# Reshaping a Helical Binder for Thioredoxin, One Mutant at a Time

The target is thioredoxin from Thermoplasmata.

Target sequence: MPDTTGGEEADEDPELLEIRQRKLQEMMNSMSDNGTDTSDWPSAPIEVTDDNIDELSAKYSQLVVDCWAEWCGPCRMLGPTIEEIAGELQGKVVFGKLNTDENRKIPRQYGIMSIPTILYFKEGEVVGKTVGALPKEYIMEAIEQAYPEGS

Starting binder sequence: MTKKEAAEEFIERVEEYLEENPDISEEDRTELEQLRQVLKVIRDDPDSLKAESSFYFVRRLYEEYKDDEDYFDESLKENLIKMYELINR

Every structure here is modelled, and each effect on binding described below comes from a calculation, not from an experiment.

## 1. Lysine at positions 60 and 64

The first mutant puts lysine in place of Arg60 and lysine in place of Glu64, both on the binder's third helix. Arg60 lies against the target's Arg108, a crowding of like charges, while Glu64 forms a salt bridge with that same arginine.

The predicted outcome of this pair of replacements for engagement of the target is a large loss. The model finds no reliable placement for the mutant, so no new contacts can be read. A likely reason is charge: lysine at 64 swaps an attraction to Arg108 for a repulsion, and lysine at 60 stays positive.

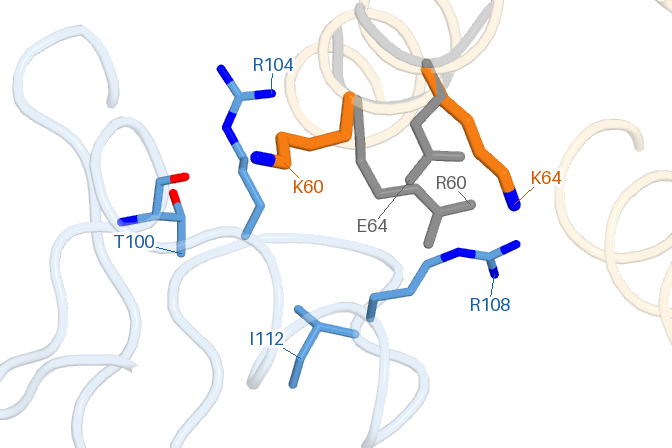
Lysine in place of Arg60 and of Glu64, laid onto the earlier design's pose, with old side chains in gray, new ones in orange and the target's Thr100, Arg104, Arg108 and Ile112 in blue. Each close-up shows one of several predicted models, with close polar atoms joined by dashes; the text follows the consensus of the predictions, so the two can differ.

## 2. Phenylalanine at 53, arginine at 55

This mutant carries phenylalanine in place of Ser53 and arginine in place of Phe55, again on helix 3. Ser53 hydrogen-bonds to the backbone of the target's Ile115 through both its own backbone and its side chain. Phe55 rests against the target's Trp71.

Carrying these replacements, the binder is predicted to attach to the target far less firmly than the current lead, still the starting design. The modelled pose is too uncertain to show new contacts. Phenylalanine is bulky and cannot replace serine's side-chain hydrogen bond, and arginine brings charge to an aromatic contact; either could contribute.

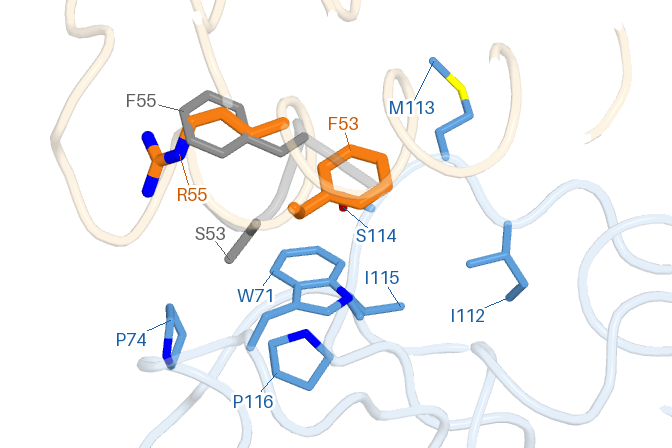
Phenylalanine in place of Ser53 and arginine in place of Phe55, laid onto the earlier design's pose, with the target's Trp71, Pro74, Ile112, Met113, Ser114, Ile115 and Pro116.

## 3. Glutamate at 59, asparagine at 64

Here glutamate stands in place of Arg59 and asparagine in place of Glu64. On helix 3, Arg59 lies along the target's Trp71, and Glu64 holds its salt bridge with the target's Arg108.

The target is now paired with a mutant predicted to associate much less readily than the current lead. Once more the model settles on no dependable pose. Asparagine has no charge with which to keep the salt bridge, and glutamate reverses the charge beside Trp71, but the pair cannot show which matters more.

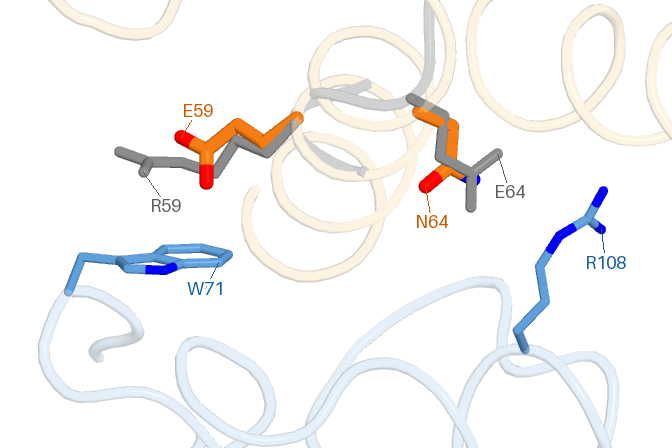
Glutamate in place of Arg59 and asparagine in place of Glu64, laid onto the earlier design's pose, with the target's Trp71 and Arg108.

## 4. Aspartate at 31, leucine at 60

This mutant has aspartate in place of Glu31 and leucine in place of Arg60. Glu31, on helix 2, forms a salt bridge with the target's Arg108. Arg60, on helix 3, sits against that arginine despite their matching charges.

In terms of binding, this pair is predicted to be an improvement over the current lead, and both replacements are carried forward. Asp31 keeps the salt bridge, while Leu60 touches the target's Arg104 and Arg108. The gain may come from removing a positive charge beside Arg108, though the two replacements are not separated.

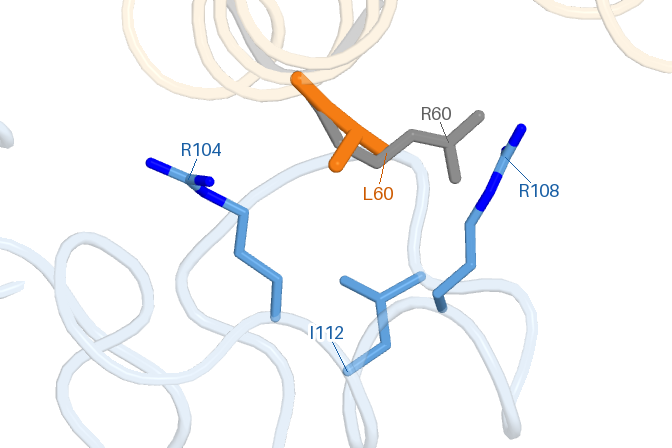
Leucine in place of Arg60, with the target's Arg104, Arg108 and Ile112.

## 5. Glutamate at 31 and 34

The next mutant places glutamate in place of Asp31 and glutamate in place of Gln34, both on helix 2. Asp31 pairs with the target's Arg108, and Gln34 lies against the target's Met113.

For these replacements, the model expects binding to fall sharply, so the current lead stands. Yet Glu31 retains the salt bridge and Glu34 still meets Met113. The listed contacts do not explain so large a drop.

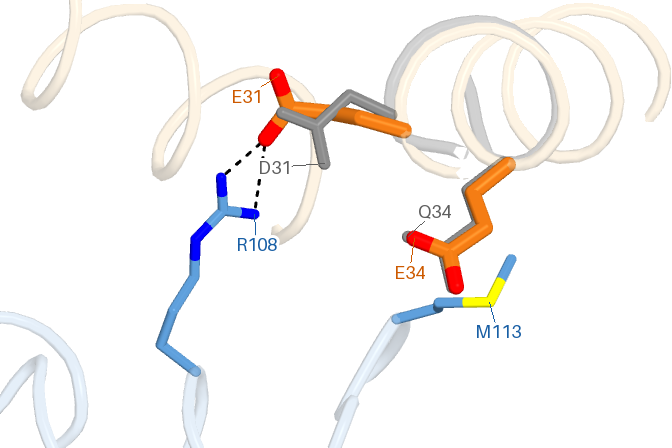
Glutamate in place of Asp31 and of Gln34, with the target's Arg108 and Met113.

## 6. Glutamate at 31, tyrosine at 55

This mutant combines glutamate in place of Asp31, the salt-bridge partner of the target's Arg108, with tyrosine in place of Phe55, which sits against the target's Trp71 from helix 3.

Now, when it comes to this combination, predicted binding to the target gets much worse, and neither replacement is kept. Both positions hold their earlier contacts, and the binder's Val38 even gains one with the target's Met113. Tyrosine adds a polar hydroxyl to a greasy side chain, which may be unwelcome, but the contacts alone leave the loss unexplained.

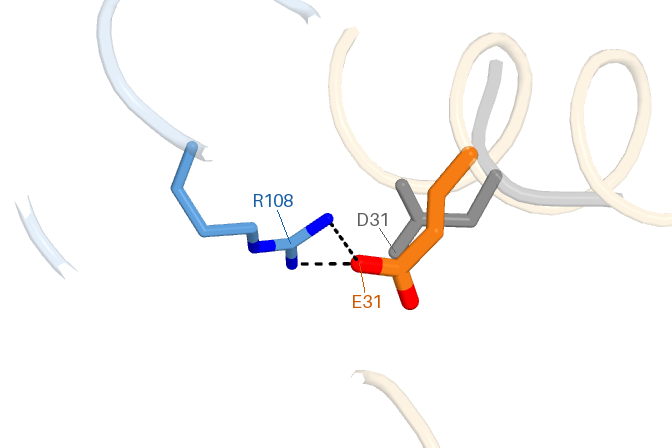
Glutamate in place of Asp31, with the target's Arg108.

## 7. Phenylalanine at 56, aspartate at 64

Phenylalanine goes in place of Tyr56 and aspartate in place of Glu64. Tyr56, on helix 3, reaches the target's Trp71, Thr100, Ile112, Met113, Ser114 and Ile115. Glu64 forms the salt bridge with Arg108.

The predicted outcome for engagement of the target is essentially no change, and the current lead is retained. Phe56 keeps all of those contacts and adds the target's Pro107; Asp64 pairs with both Arg104 and Arg108. Retained aromaticity and retained negative charge plausibly account for the level result, although opposing effects could also cancel.

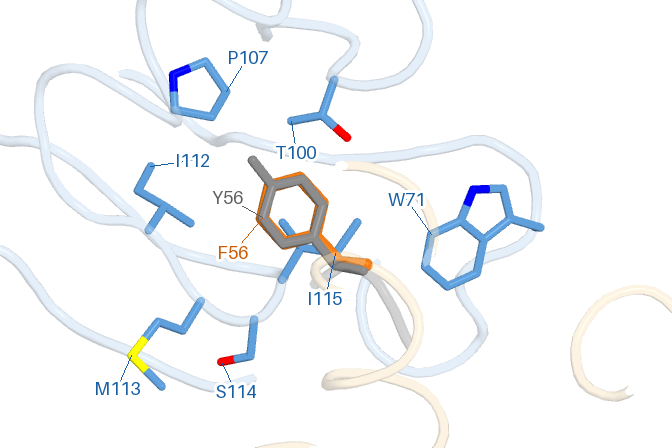
Phenylalanine in place of Tyr56, with the target's Trp71, Thr100, Pro107, Ile112, Met113, Ser114 and Ile115.

## 8. Leucine at 57, valine at 64

This mutant has leucine in place of Phe57 and valine in place of Glu64, both on helix 3. Phe57 rests on the target's Met113; Glu64 is the salt-bridge partner of Arg108.

Carrying both, the binder is predicted to attach less firmly, and the current lead stays. Leu57 makes only marginal contact with the target's Ile112 and Met113, and Val64 touches Arg108 without a charge to offer. The binder's Glu27 picks up a salt bridge with Arg108, and Val38 reaches Met113, apparently without making up the difference.

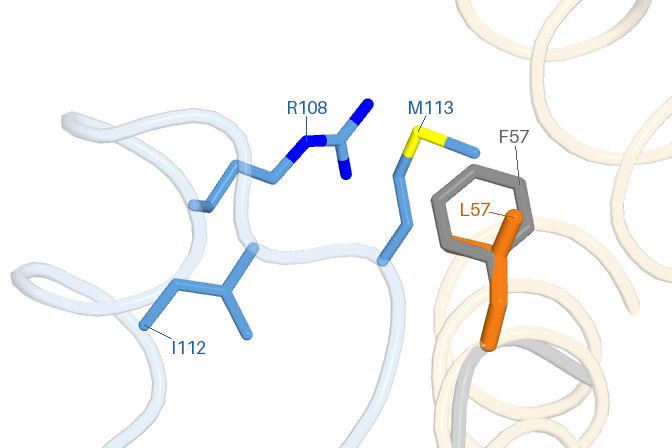
Leucine in place of Phe57, with the target's Arg108, Ile112 and Met113.

## 9. Methionine at 49, valine at 52

Methionine comes in place of Leu49 and valine in place of Glu52, near the start of helix 3. Leu49 sits against the target's Pro74 and Met77. Glu52 touches Pro74 and its side chain hydrogen-bonds to the backbone of the target's Gly73.

This version of the complex is predicted to associate less readily than the current lead, which remains in place. Met49 preserves both of its contacts. Val52 grazes Trp71 and Pro74, and, being nonpolar, cannot supply the lost hydrogen bond, a plausible source of the decline.

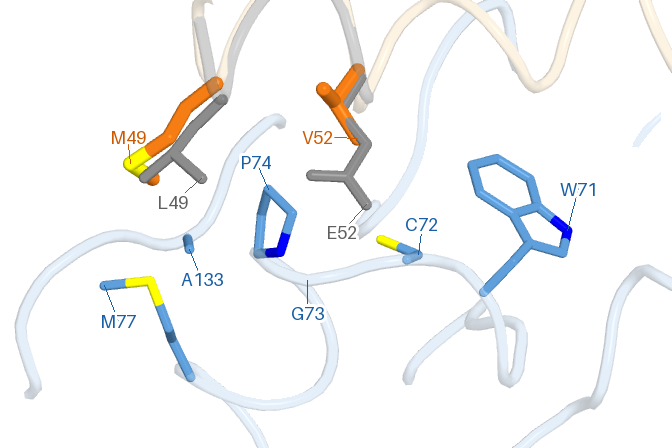
Methionine in place of Leu49 and valine in place of Glu52, with the target's Trp71, Cys72, Gly73, Pro74, Met77 and Ala133.

## 10. Alanine at 53, arginine at 64

Here alanine is in place of Ser53 and arginine in place of Glu64. Ser53 hydrogen-bonds to the backbone of the target's Ile115 through backbone and side chain alike, and Glu64 pairs with the target's Arg108.

In terms of binding, the pair is predicted to be a large step backward from the current lead. No trustworthy pose emerges. Alanine lacks the hydroxyl needed for the side-chain hydrogen bond, and arginine at 64 sets positive against positive; the two effects cannot be separated here.

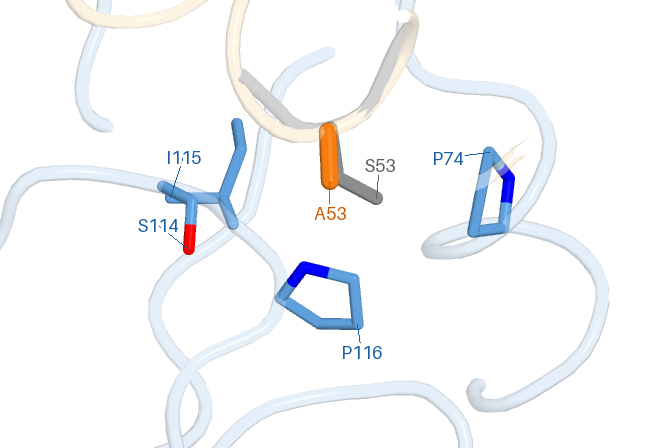
Alanine in place of Ser53, with the target's Pro74, Ser114, Ile115 and Pro116.

## 11. Asparagine at 52, arginine at 60

This mutant carries asparagine in place of Glu52, which hydrogen-bonds to the backbone of the target's Gly73, and arginine in place of Leu60, which rests against the target's Arg104 and Arg108.

For these replacements, the model expects binding to fall steeply, and the current lead is unchanged. The pose is again unresolved. Arginine at 60 restores a positive charge near two target arginines, a likely handicap, while asparagine is shorter than glutamate and uncharged.

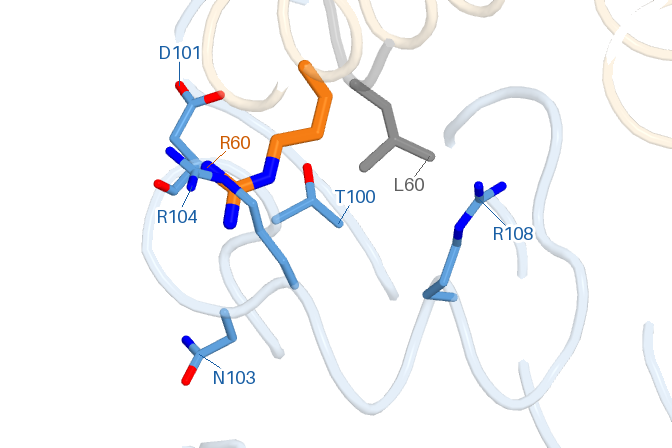
Arginine in place of Leu60, laid onto the earlier design's pose, with the target's Thr100, Asp101, Asn103, Arg104 and Arg108.

## 12. Glutamate at 59, aspartate at 64

Glutamate replaces Arg59, the neighbor of the target's Trp71, and aspartate replaces Glu64, the partner of the target's Arg108.

Now, when it comes to this mutant, predicted binding to the target gets far worse, and the current lead holds. No clear pose appears. Because aspartate can still carry the negative charge at 64, the reversed charge at 59 is the likelier problem, though this remains an inference.

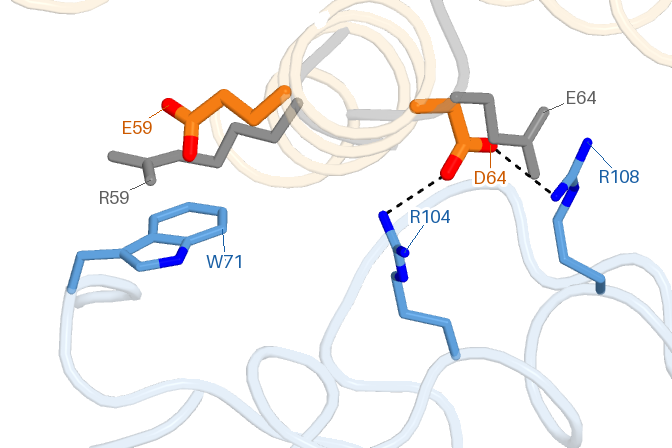
Glutamate in place of Arg59 and aspartate in place of Glu64, with the target's Trp71, Arg104 and Arg108.

## 13. Arginine at 34, methionine at 49

Arginine takes the place of Gln34 on helix 2, beside the target's Met113, and methionine the place of Leu49 on helix 3, against the target's Pro74 and Met77.

The predicted outcome for engagement of the target is an improvement, and both replacements join the current lead. Arg34 still touches Met113, although it brings a positive charge near Arg108; Met49 keeps Pro74 and Met77. Val38 also meets Met113. That added nonpolar contact may help, but the source of the gain is not isolated.

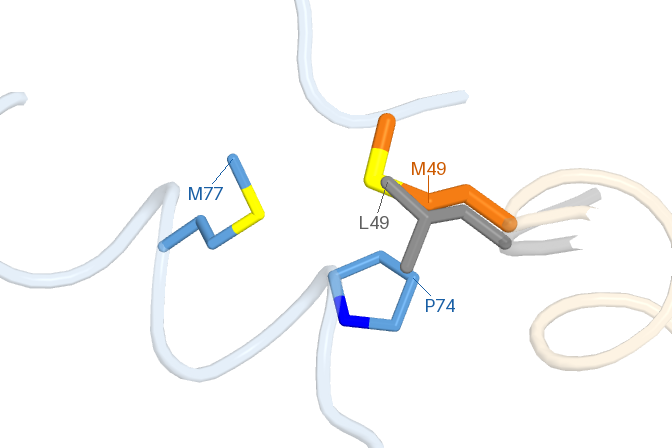
Methionine in place of Leu49, with the target's Pro74 and Met77.

## 14. Histidine at 54, lysine at 63

This mutant has histidine in place of Ser54 and lysine in place of Glu63, both on helix 3. Ser54 only skims the target's Met113 and Ser114, while Glu63 lies against the target's Arg104.

Carrying these replacements, the binder is predicted to attach to the target more firmly, and both are kept. His54 makes fuller contact with Ser114. Lys63 still touches Arg104 and gains a salt bridge with the target's Asp101, an attraction of opposite charges that may underlie some of the gain.

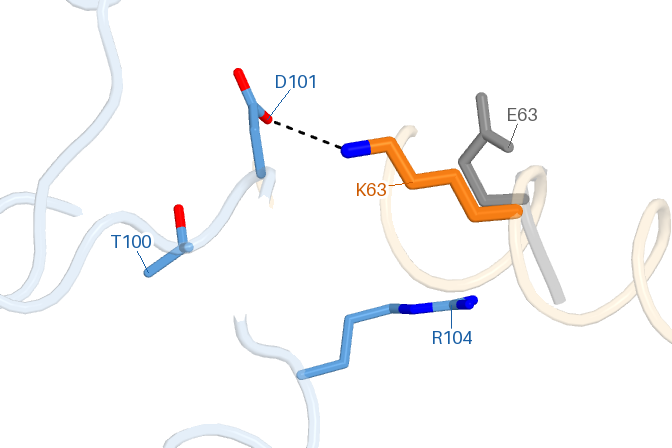
Lysine in place of Glu63, with the target's Thr100, Asp101 and Arg104.

## 15. Phenylalanine at 49, tryptophan at 71

Phenylalanine stands in place of Met49, which meets the target's Pro74 and Met77, and tryptophan in place of Tyr71, a loop residue hydrogen-bonded to the target's Arg108.

The target is bound by a mutant predicted to associate about as readily as the current lead, which is therefore retained. Phe49 keeps both contacts, as another nonpolar side chain might. Trp71 loses its hold on the target and Glu64 touches Arg108 less, while Lys63 gains a hydrogen bond to the backbone of Asp101; these changes may offset one another.

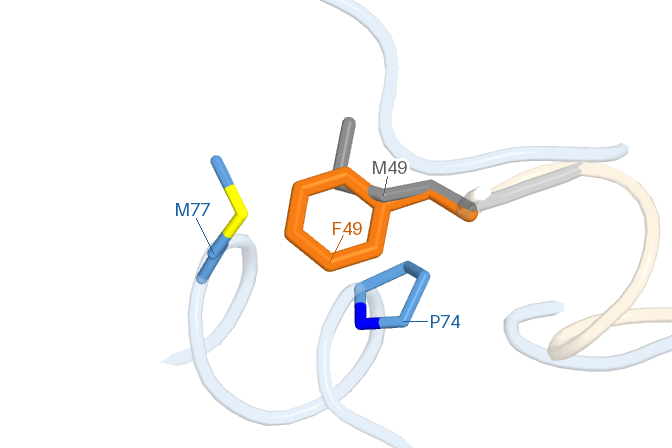
Phenylalanine in place of Met49, with the target's Pro74 and Met77.

## 16. Leucine at 55, aspartate at 64

Leucine goes in place of Phe55, beside the target's Trp71, and aspartate in place of Glu64, which both touches and pairs with the target's Arg108.

In terms of binding, this mutant is predicted to be a step backward from the current lead, and neither replacement is adopted. Leu55 still meets Trp71, and Asp64 pairs with Arg104 and Arg108, but Glu52 loses its contact with Trp71. Leucine's lack of an aromatic ring beside Trp71 may matter.

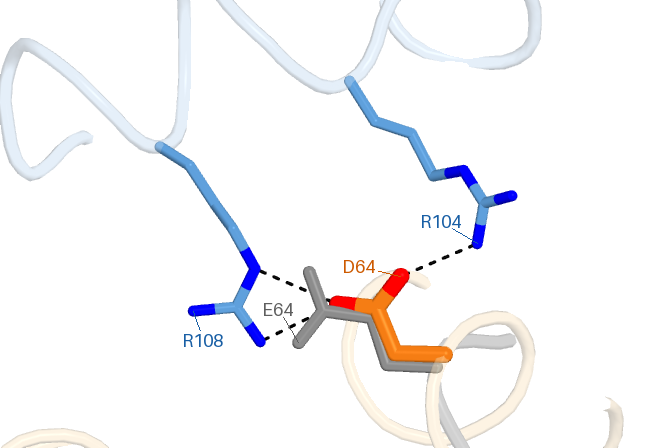
Aspartate in place of Glu64, with the target's Arg104 and Arg108.

## The resulting design

The overall best is the mutant with histidine at 54 and lysine at 63, which also carries Asp31, Arg34, Met49 and Leu60 from earlier rounds. It is predicted to bind far better than the starting design.

Final binder sequence: MTKKEAAEEFIERVEEYLEENPDISEEDRTDLERLRQVLKVIRDDPDSMKAESHFYFVRLLYKEYKDDEDYFDESLKENLIKMYELINR

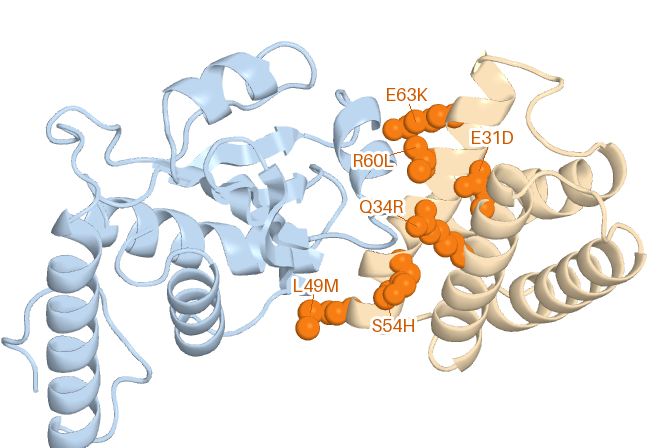
The whole final complex, with the target in pale blue, the binder in pale orange and the side chains that differ from the start as orange spheres.

## What this target wants from a binder

The predictions favor a third helix that carries most of the interface. At 53, they favor a small side chain that can hydrogen-bond to the backbone of Ile115; both phenylalanine and alanine appear in heavily losing pairs. At 55, phenylalanine beside Trp71 outperforms every pair containing arginine, tyrosine or leucine. Position 56 wants a large aromatic, with tyrosine and phenylalanine seemingly interchangeable. Phenylalanine at 57 and glutamate at 52 also look worth keeping, though their replacements were never tried alone.

Charge needs placing residue by residue. Position 64 favors an acid facing Arg108, and basic or neutral substitutes occur only in losing pairs. Position 59 favors arginine near Trp71; glutamate there accompanies two large predicted losses. Leucine suits 60, close to Arg104 and Arg108, while lysine at 63 can reach Asp101. Yet Arg34 belongs to a winning pair despite lying near Arg108, so like charge is a warning and not an absolute bar.

Position 49 accepts nonpolar side chains of several shapes against Pro74 and Met77. At 31, aspartate fares better than glutamate across the pairs tried, for reasons the contacts do not reveal. Above all, the predictions advise against disturbing the Ser53 hydrogen bonds, putting an acid at 59, or placing positive charge at 60 or 64.